# Editing a minibinder against the anti-sigma F factor antagonist

The target is the anti-sigma F factor antagonist from Clostridia.

Target sequence: MLLNTVTMDGSLVVKVKGELDLLTAETFRNLVERELNRGRAQNLILDMEHVSFIDSSGLGVILGRYRRIREQGGTMAIVGVKPHVKRILELAGIMGIIKIYEETDQALADVN

Starting minibinder: MKLTTKQLKQLIKEAIEQVDEFNPDQFDKDFDEIQANPTPETKRLHKVAKEFAREAGGPLAAKAAIAFFTAWRLLRRRQ

Structure prediction before any mutation:
């Protein structure tokens, strides 16, 4: 799993490449938590364009980040979800609480 | 105790039958427990569950992906 972050206009943009599962979830959690603790971003945008697999561990770390962002008054969004990952997010109820966009620019415009 | 791969697949099938929707509140508790000290058999179950989800396709693949923690709870009850 590869993770890249950038802060843009008060939003932390996290790009994930690979899998969000039992083996990678804690690394993702720790990185995002560290970046948010710097206090430079109120919103979180998760770019999943290159995510190939997600399971209940990955869903949990996504939901934990959603709770953290909501508690600080921000907005969380997801970008670039491939069809097989989108189906997992739908079954998990994520679509009812986190809005999904095709591209990062769309999410940035909406969370600000 | 070591379960066979066939027995682990059966646990996953049982977990899929029990899961209809993801429960985020129960998940946080399970996630913290699993991550604190994952056993070798928990790691084996995860590997088998992941392979099952990738092979299944369609709606069954999605259910298998979210059923891992339910399968893990079933594994613990047998120990």
């Amino acid at each position: 799993m590869l993770l890249n972050t950038v802060t843009m206009d008060g939003s932390l943009v996290v790009k994930v490449k690979g899998e969000l599962d039992l083996l990678t979830a804690e690394t993702f959690r720790n990185l995002v938590e560290r970046e948010l603790n710097r206090g430079r971003a109120q919103n979180l945008i998760l770019d999943m364009e290159h995510v190939s697999f997600i399971d209940s561990s990955g869903l949990g770390v996504i939901l934990g980040r959603y709770r953290r962002i909501r508690e600080q008054g921000g907005t969380m969004a997801i970008v670039g979800v491939k069809p097989h990952v989108k189906r997992i997010l739908e079954l998990a109820g994520i679509m009812g609480i986190i809005k999904i966009y095709e591209e990062t620019d769309q999410a940035l415009a909406d969370v600000n | 105790m070591k379960l066979t791969t066939k027995q682990l697949k059966q646990l996953i099938k049982e977990a899929i039958e029990q899961v209809d929707e993801f429960n985020p509140d129960q998940f946080d508790k399970d996630f913290d427990e699993i991550q604190a000290n994952p056993t070798p058999e928990t790691k084996r179950l995860h590997k088998v569950a992941k392979e099952f989800a990738r092979e299944a396709g369609g709606p069954l693949a999605a259910k298998a992906a979210i059923a891992f923690f339910t399968a893990w709870r079933l594994l613990r009850r047998r120990q």

All structures and binding effects described here are computed, and none has been measured.

## Step 1: F31D

F31D ranks about level with the starting design, which stays the baseline. Phe31, in the binder's second helix, lies against the target's Ala25, Arg29, Ser57 and Val61. Aspartate gives up that packing for a salt bridge to Arg29, and binder Ile34 reaches target Leu22. The gains may roughly offset the lost ring.

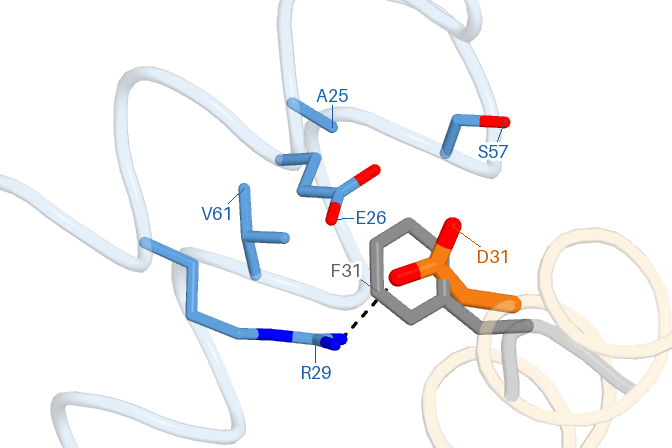
F31D near target Ala25, Arg29, Ser57 and Val61, with the old side chain gray, the new one orange and target residues blue. Here and below, any dashes link polar atoms that lie close in one sampled model; the text goes by what most predictions agree on, which may be fewer bonds.

## Step 2: R54Q

With R54Q the ranking holds steady, and the edit is not kept. Arg54, in the binder's third helix, forms a salt bridge with target Glu19, whereas neutral glutamine rests on target Phe53. Either the bridge is worth little or the new packing replaces it.

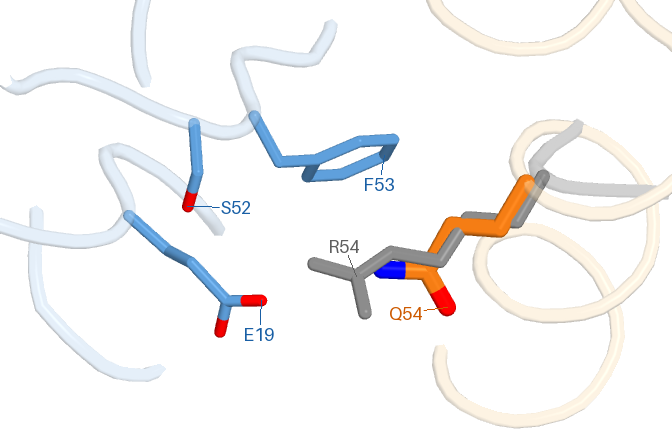
R54Q with target Glu19, Ser52 and Phe53.

## Step 3: K63R

K63R makes no real difference to the ranking, so the baseline stands. Lys63, in the binder's fourth helix, leans on target Leu91. Arginine keeps the positive charge but only grazes that leucine, which suggests the contact is a minor one.

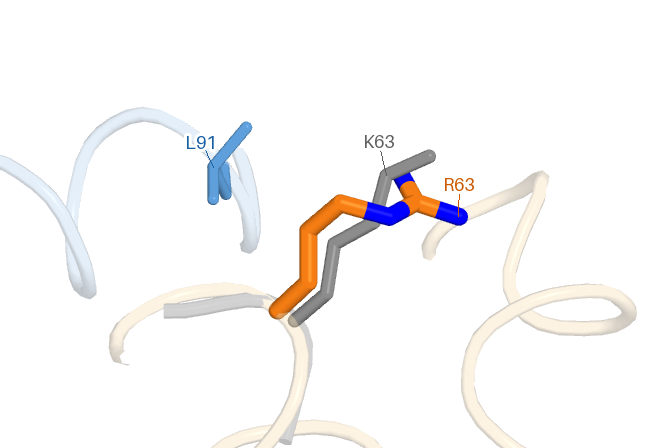
K63R beside target Leu91.

## Step 4: P59D + A65Y

P59D + A65Y ranks far worse and is dropped. In the baseline's fourth helix, Pro59 touches target Arg87, while Ala65 sits against target Ile88 and makes a backbone-to-backbone hydrogen bond with target Ser56. The variant cannot be placed reliably on the target, so its contacts are unknown. A tyrosine may be too large for alanine's place, but the two edits cannot be separated.

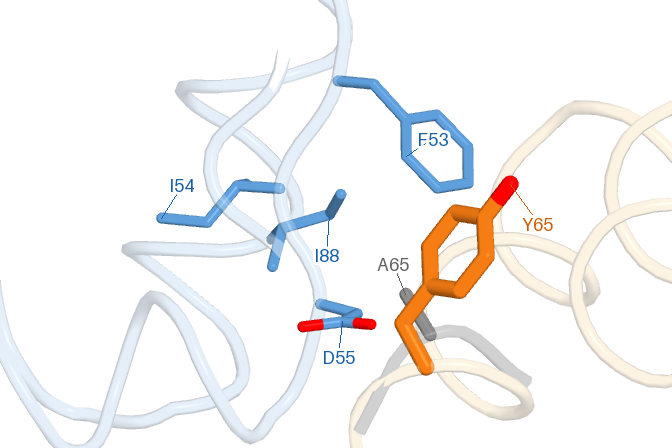
A65Y among target Phe53, Ile54, Asp55 and Ile88.

## Step 5: D32E + K50I

The modelled interaction gets much weaker with D32E + K50I, and neither edit is kept. Binder Asp32 pairs with target Arg29 in the baseline. Binder Lys50 bridges to the target's Glu19 and Asp21 and lies along Phe53.

No dependable arrangement emerges for the variant. Glutamate preserves the charge at 32, whereas isoleucine removes a positive charge facing an acidic loop. That makes K50I the likelier cause, though it is not tested alone.

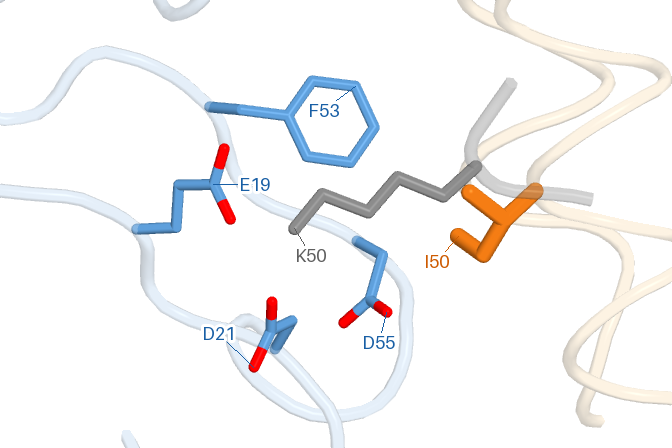
K50I with target Glu19, Asp21, Phe53 and Asp55.

## Step 6: A65M

A65M ranks lower than the baseline and is set aside. Methionine keeps the backbone hydrogen bond to target Ser56 and reaches target Phe53 and Asp55, but it loses alanine's contact with target Ile88. Binder Lys63 also leaves target Leu91. Together with the tyrosine variant, this suggests that position 65 needs a small side chain for the helix to sit close.

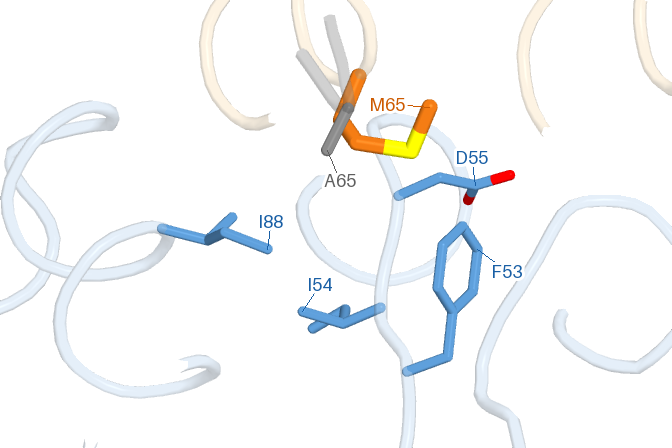
A65M among target Phe53, Ile54, Asp55 and Ile88.

## Step 7: I66V

I66V ranks better and becomes the baseline. Ile66, in the binder's fourth helix, touches target Leu59 and Leu91. Valine, one carbon smaller, keeps Leu91 and gains a hydrogen bond from its backbone to target Ser56. Binder Phe27 picks up the contact with Leu59, while binder Phe22 loses target Leu63. The trimmed side chain may let the helix settle nearer Ser56 while still offering the leucine a nonpolar surface.

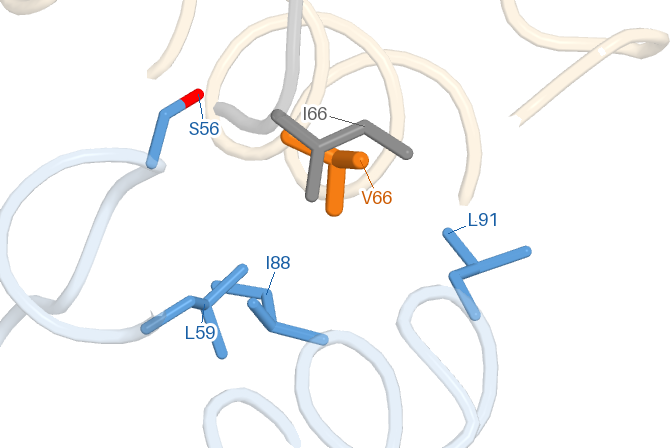
I66V with target Ser56, Leu59, Ile88 and Leu91.

## Step 8: A62I

A62I ranks far below the baseline, so alanine stays. Binder Ala62 fits against the target helix carrying Arg87 and Ile88. With isoleucine, the model finds no convincing placement for the binder. A bulky, branched side chain probably has too little room where the two helices meet.

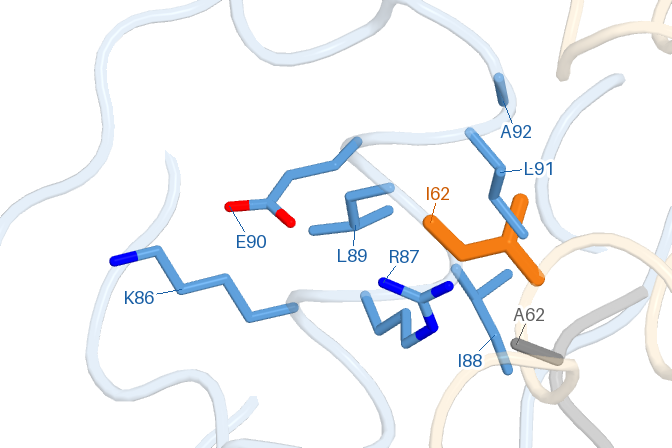
A62I laid onto the earlier design's pose, near target Arg87, Ile88 and Leu91.

## Step 9: F27I + P59E

The modelled interaction gets stronger with F27I + P59E, and both edits are carried forward. Phe27, in the binder's second helix, spans target Ser56, Leu59 and Leu63, while isoleucine touches only Leu63. Binder Pro59 has just a glancing contact with target Arg87, which glutamate turns into a salt bridge. Elsewhere, binder Gln35 loses its hydrogen bond to the backbone of target Leu22. The new charge pair is an appealing explanation, but this step cannot divide the credit.

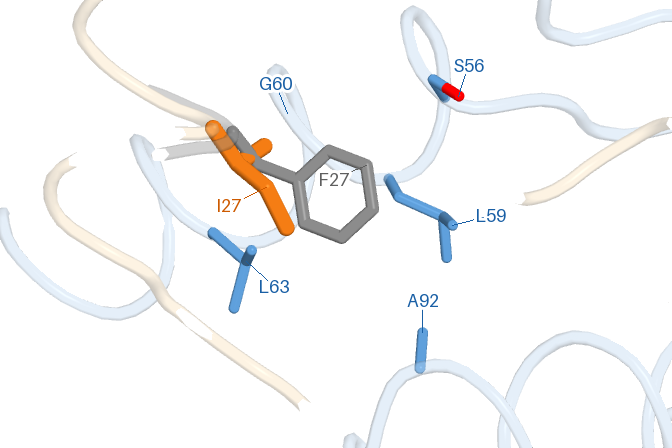
F27I with target Ser56, Leu59, Leu63 and Ala92.

## Step 10: D20N + H46D

D20N + H46D ranks much lower and is discarded. Binder position 20, in the first helix, has no lasting contact with the target as either residue. His46, in the third helix, hydrogen-bonds to target Asp21 and Asp55 and lies against Asp21, Leu22 and Leu23.

Aspartate keeps only the Leu22 contact and brings a negative charge close to Asp55. Binder Phe68 also loses Leu22. Repulsion in place of hydrogen bonding probably explains the drop, although an indirect effect of D20N remains possible.

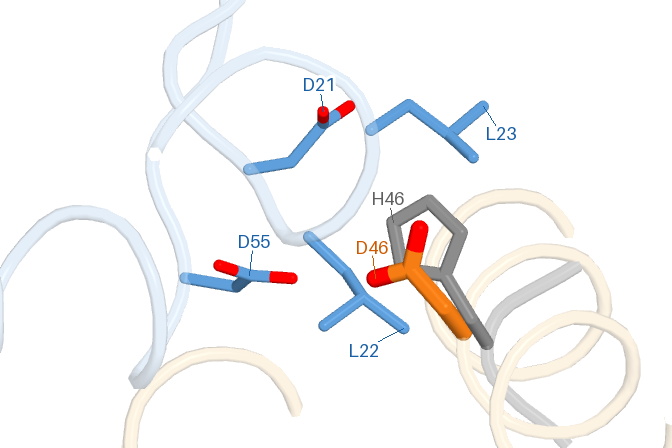
H46D with target Asp21, Leu22, Leu23 and Asp55.

## Step 11: I27F

Restoring phenylalanine with I27F ranks worse, so isoleucine remains. The ring again covers target Ser56 and Leu59 as well as Leu63, and binder Asp25 gains a salt bridge to target Arg67. These added contacts do not explain the decline. Because Glu59 is present in both designs, however, the comparison shows that Ile27 contributes in its own right.

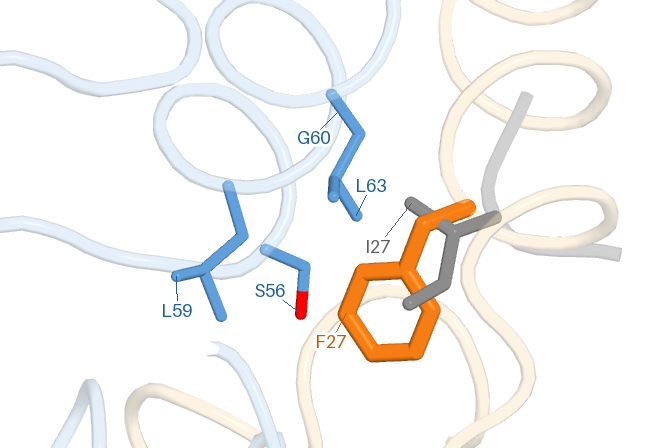
I27F with target Ser56, Leu59, Gly60 and Leu63.

## Step 12: A62D + V66L

A62D + V66L ranks lower, leaving the baseline unchanged. Binder Asp62 forms a salt bridge with target Arg87 and touches target Ile88, but binder Glu59 loses its own bridge to that arginine and binder Ala65 loses Ile88. Binder Leu66 repeats valine's contacts with target Ser56, Ile88 and Leu91.

The salt bridge has thus merely changed hands. Both edits add bulk where earlier steps favor smaller residues, so either could be responsible.

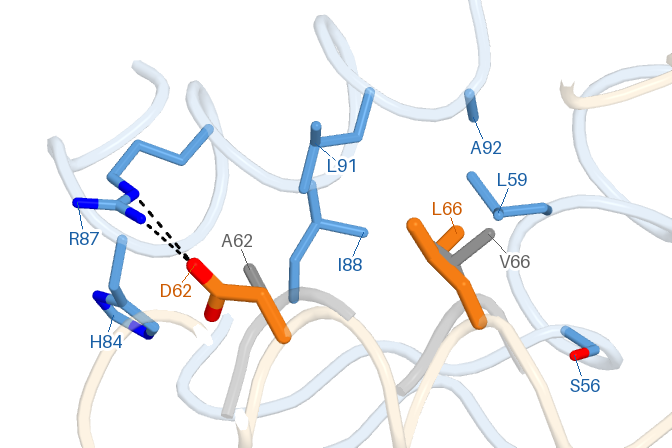
A62D + V66L with target Ser56, Arg87, Ile88 and Leu91.

## Step 13: F68H

F68H makes the modelled interaction far weaker and is not kept. Phe68, in the binder's fourth helix, rests on target Leu22 and Ser56, with its backbone hydrogen-bonded to the serine. Histidine retains only the packing against Ser56. Binder His46 also loses its hydrogen bond to target Asp21 and its contact with Leu23. The smaller, more polar ring seems to be a poor partner for Leu22, and it may unsettle neighboring contacts with that loop.

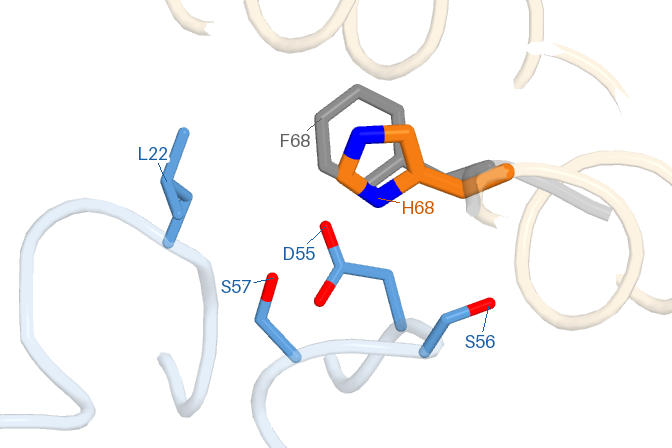
F68H with target Leu22, Asp55, Ser56 and Ser57.

## Step 14: R54I + F69M

R54I + F69M ranks worse than the baseline and is dropped. Binder position 54 has no persistent target contact here, before or after the edit. In the fourth helix, Met69 matches Phe69, lying against target Ser56 and Ser57 with a backbone hydrogen bond to Ser56.

The losses appear nearby: the backbones of binder Ala65 and Phe68 each lose a hydrogen bond to Ser56, and binder His46 loses one to target Asp21. A small shift of the helix could account for this, but neither edit is isolated.

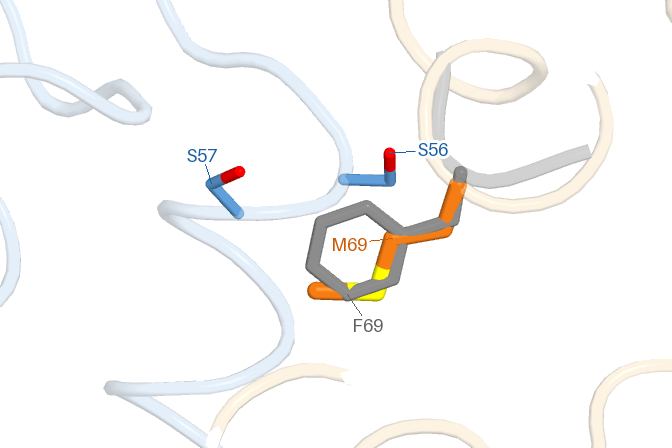
F69M beside target Ser56 and Ser57.

## Step 15: F69T

F69T ranks far higher and becomes the baseline. Threonine gives up phenylalanine's contact with target Ser57, keeps the backbone hydrogen bond to Ser56 and adds one from its side chain to the same serine. A small hydroxyl-bearing residue plausibly suits this polar spot better than phenylalanine or methionine, which can do little more than cover it.

Farther away, binder Pro24 gains contacts with target Leu63, Gly93 and Ile97. Binder Phe22 lets go of target Ala92, and His46 loses its Asp21 hydrogen bond and Leu23 contact. A broader reseating may therefore be part of the gain.

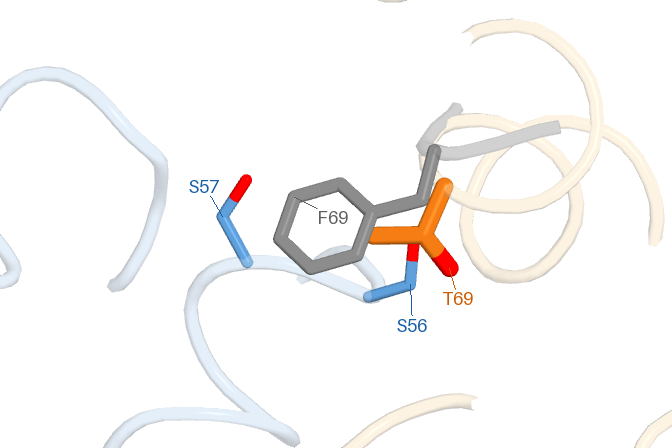
F69T beside target Ser56 and Ser57.

## Step 16: D32W + H46L

With D32W + H46L, the design ranks far worse, and both edits are discarded. Binder Asp32, which in this baseline pairs with target Arg67, becomes a tryptophan lying on target Arg29. Binder Leu46 packs against target Asp21, Leu22 and Leu23 but cannot make histidine's hydrogen bond to Asp55. The bridge from binder Arg54 to target Glu19 also disappears. Each edit trades a polar partnership for nonpolar packing, and either or both could cause the fall.

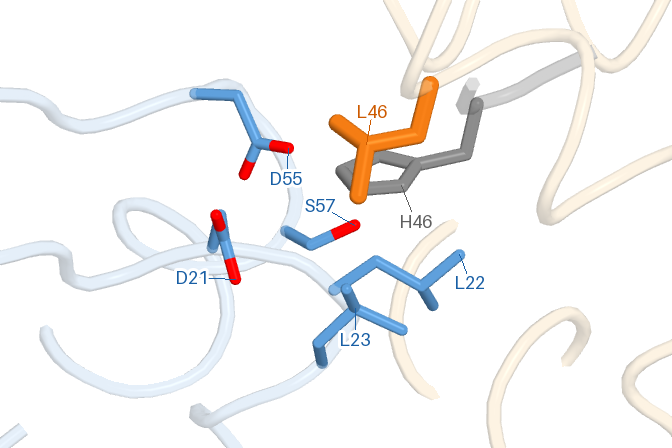
H46L with target Asp21, Leu22, Leu23 and Asp55.

## Step 17: D28E + K50R

D28E + K50R leaves the ranking essentially unchanged and is not adopted. Like aspartate, Glu28 in the binder's second helix bridges to target Arg67 and touches Leu63. Binder Arg50 reproduces lysine's bridges to target Glu19 and Asp21 and its contact with Phe53, though binder Arg54 loses Glu19. With the charges preserved, the exact side chains appear to matter little.

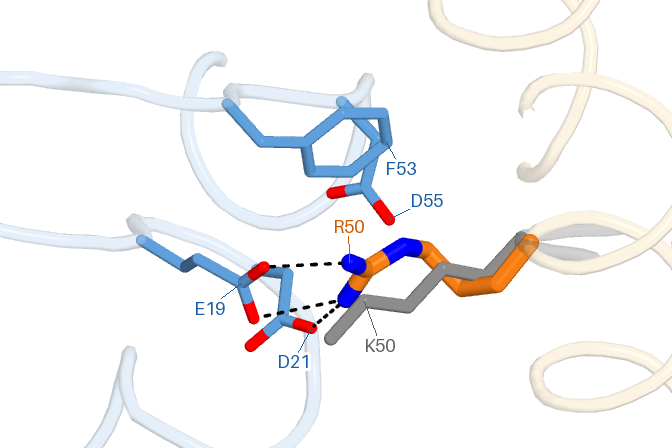
K50R with target Glu19, Asp21, Phe53 and Asp55.

## The final design: F27I + P59E + I66V + F69T

The best design is the baseline from step 15. It ranks far better than the start, and its interface is predicted with confidence.

Final sequence: MKLTTKQLKQLIKEAIEQVDEFNPDQIDKDFDEIQANPTPETKRLHKVAKEFAREAGGELAAKAAVAFTTAWRLLRRRQ

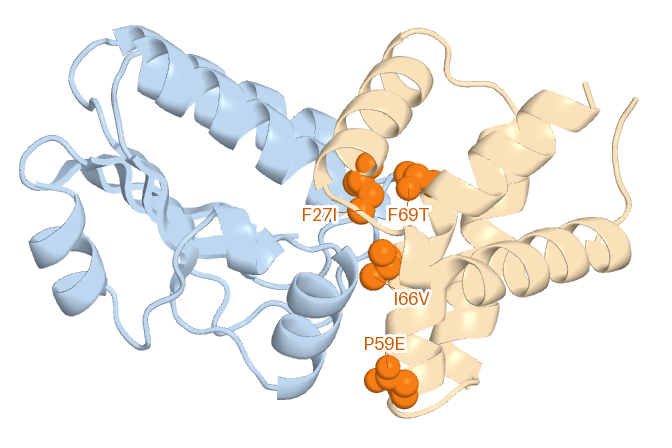
The final complex, with the target pale blue, the binder pale orange and side chains that differ from the start as orange spheres.

## What this target wants from a binder

The predictions favor a fourth helix that sits close to target Ser56, hydrogen-bonding to it through the backbone at binder positions 65, 66, 68 and 69. Small side chains suit most of this face: alanine at 62 and 65, valine at 66 against target Ile88 and Leu91, and threonine at 69, whose hydroxyl also engages Ser56. Position 68 is the exception, with phenylalanine against target Leu22 strongly preferred to histidine.

In the second helix, the predictions favor isoleucine over phenylalanine at 27, which ends up among target Leu59, Leu63 and Ala92. Binder Pro24 and Phe31 extend the nonpolar surface, although aspartate is tolerated at 31.

Around these contacts, the favored designs complement the target's charges. They carry lysine or arginine at 50 for target Glu19 and Asp21, histidine at 46 for Asp55, acidic residues at 28 and 32 for Arg67, and glutamate at 59 for Arg87. These preferences are less certain because they come from paired edits. Binder positions 54 and 63 look more forgiving.

The predictions argue against bulk at 62 and 65, a negative charge at 46, and hydrophobic replacements for the polar residues at 32, 46 and 50. They also warn that a side chain touching more of the target does not always make a design rank higher.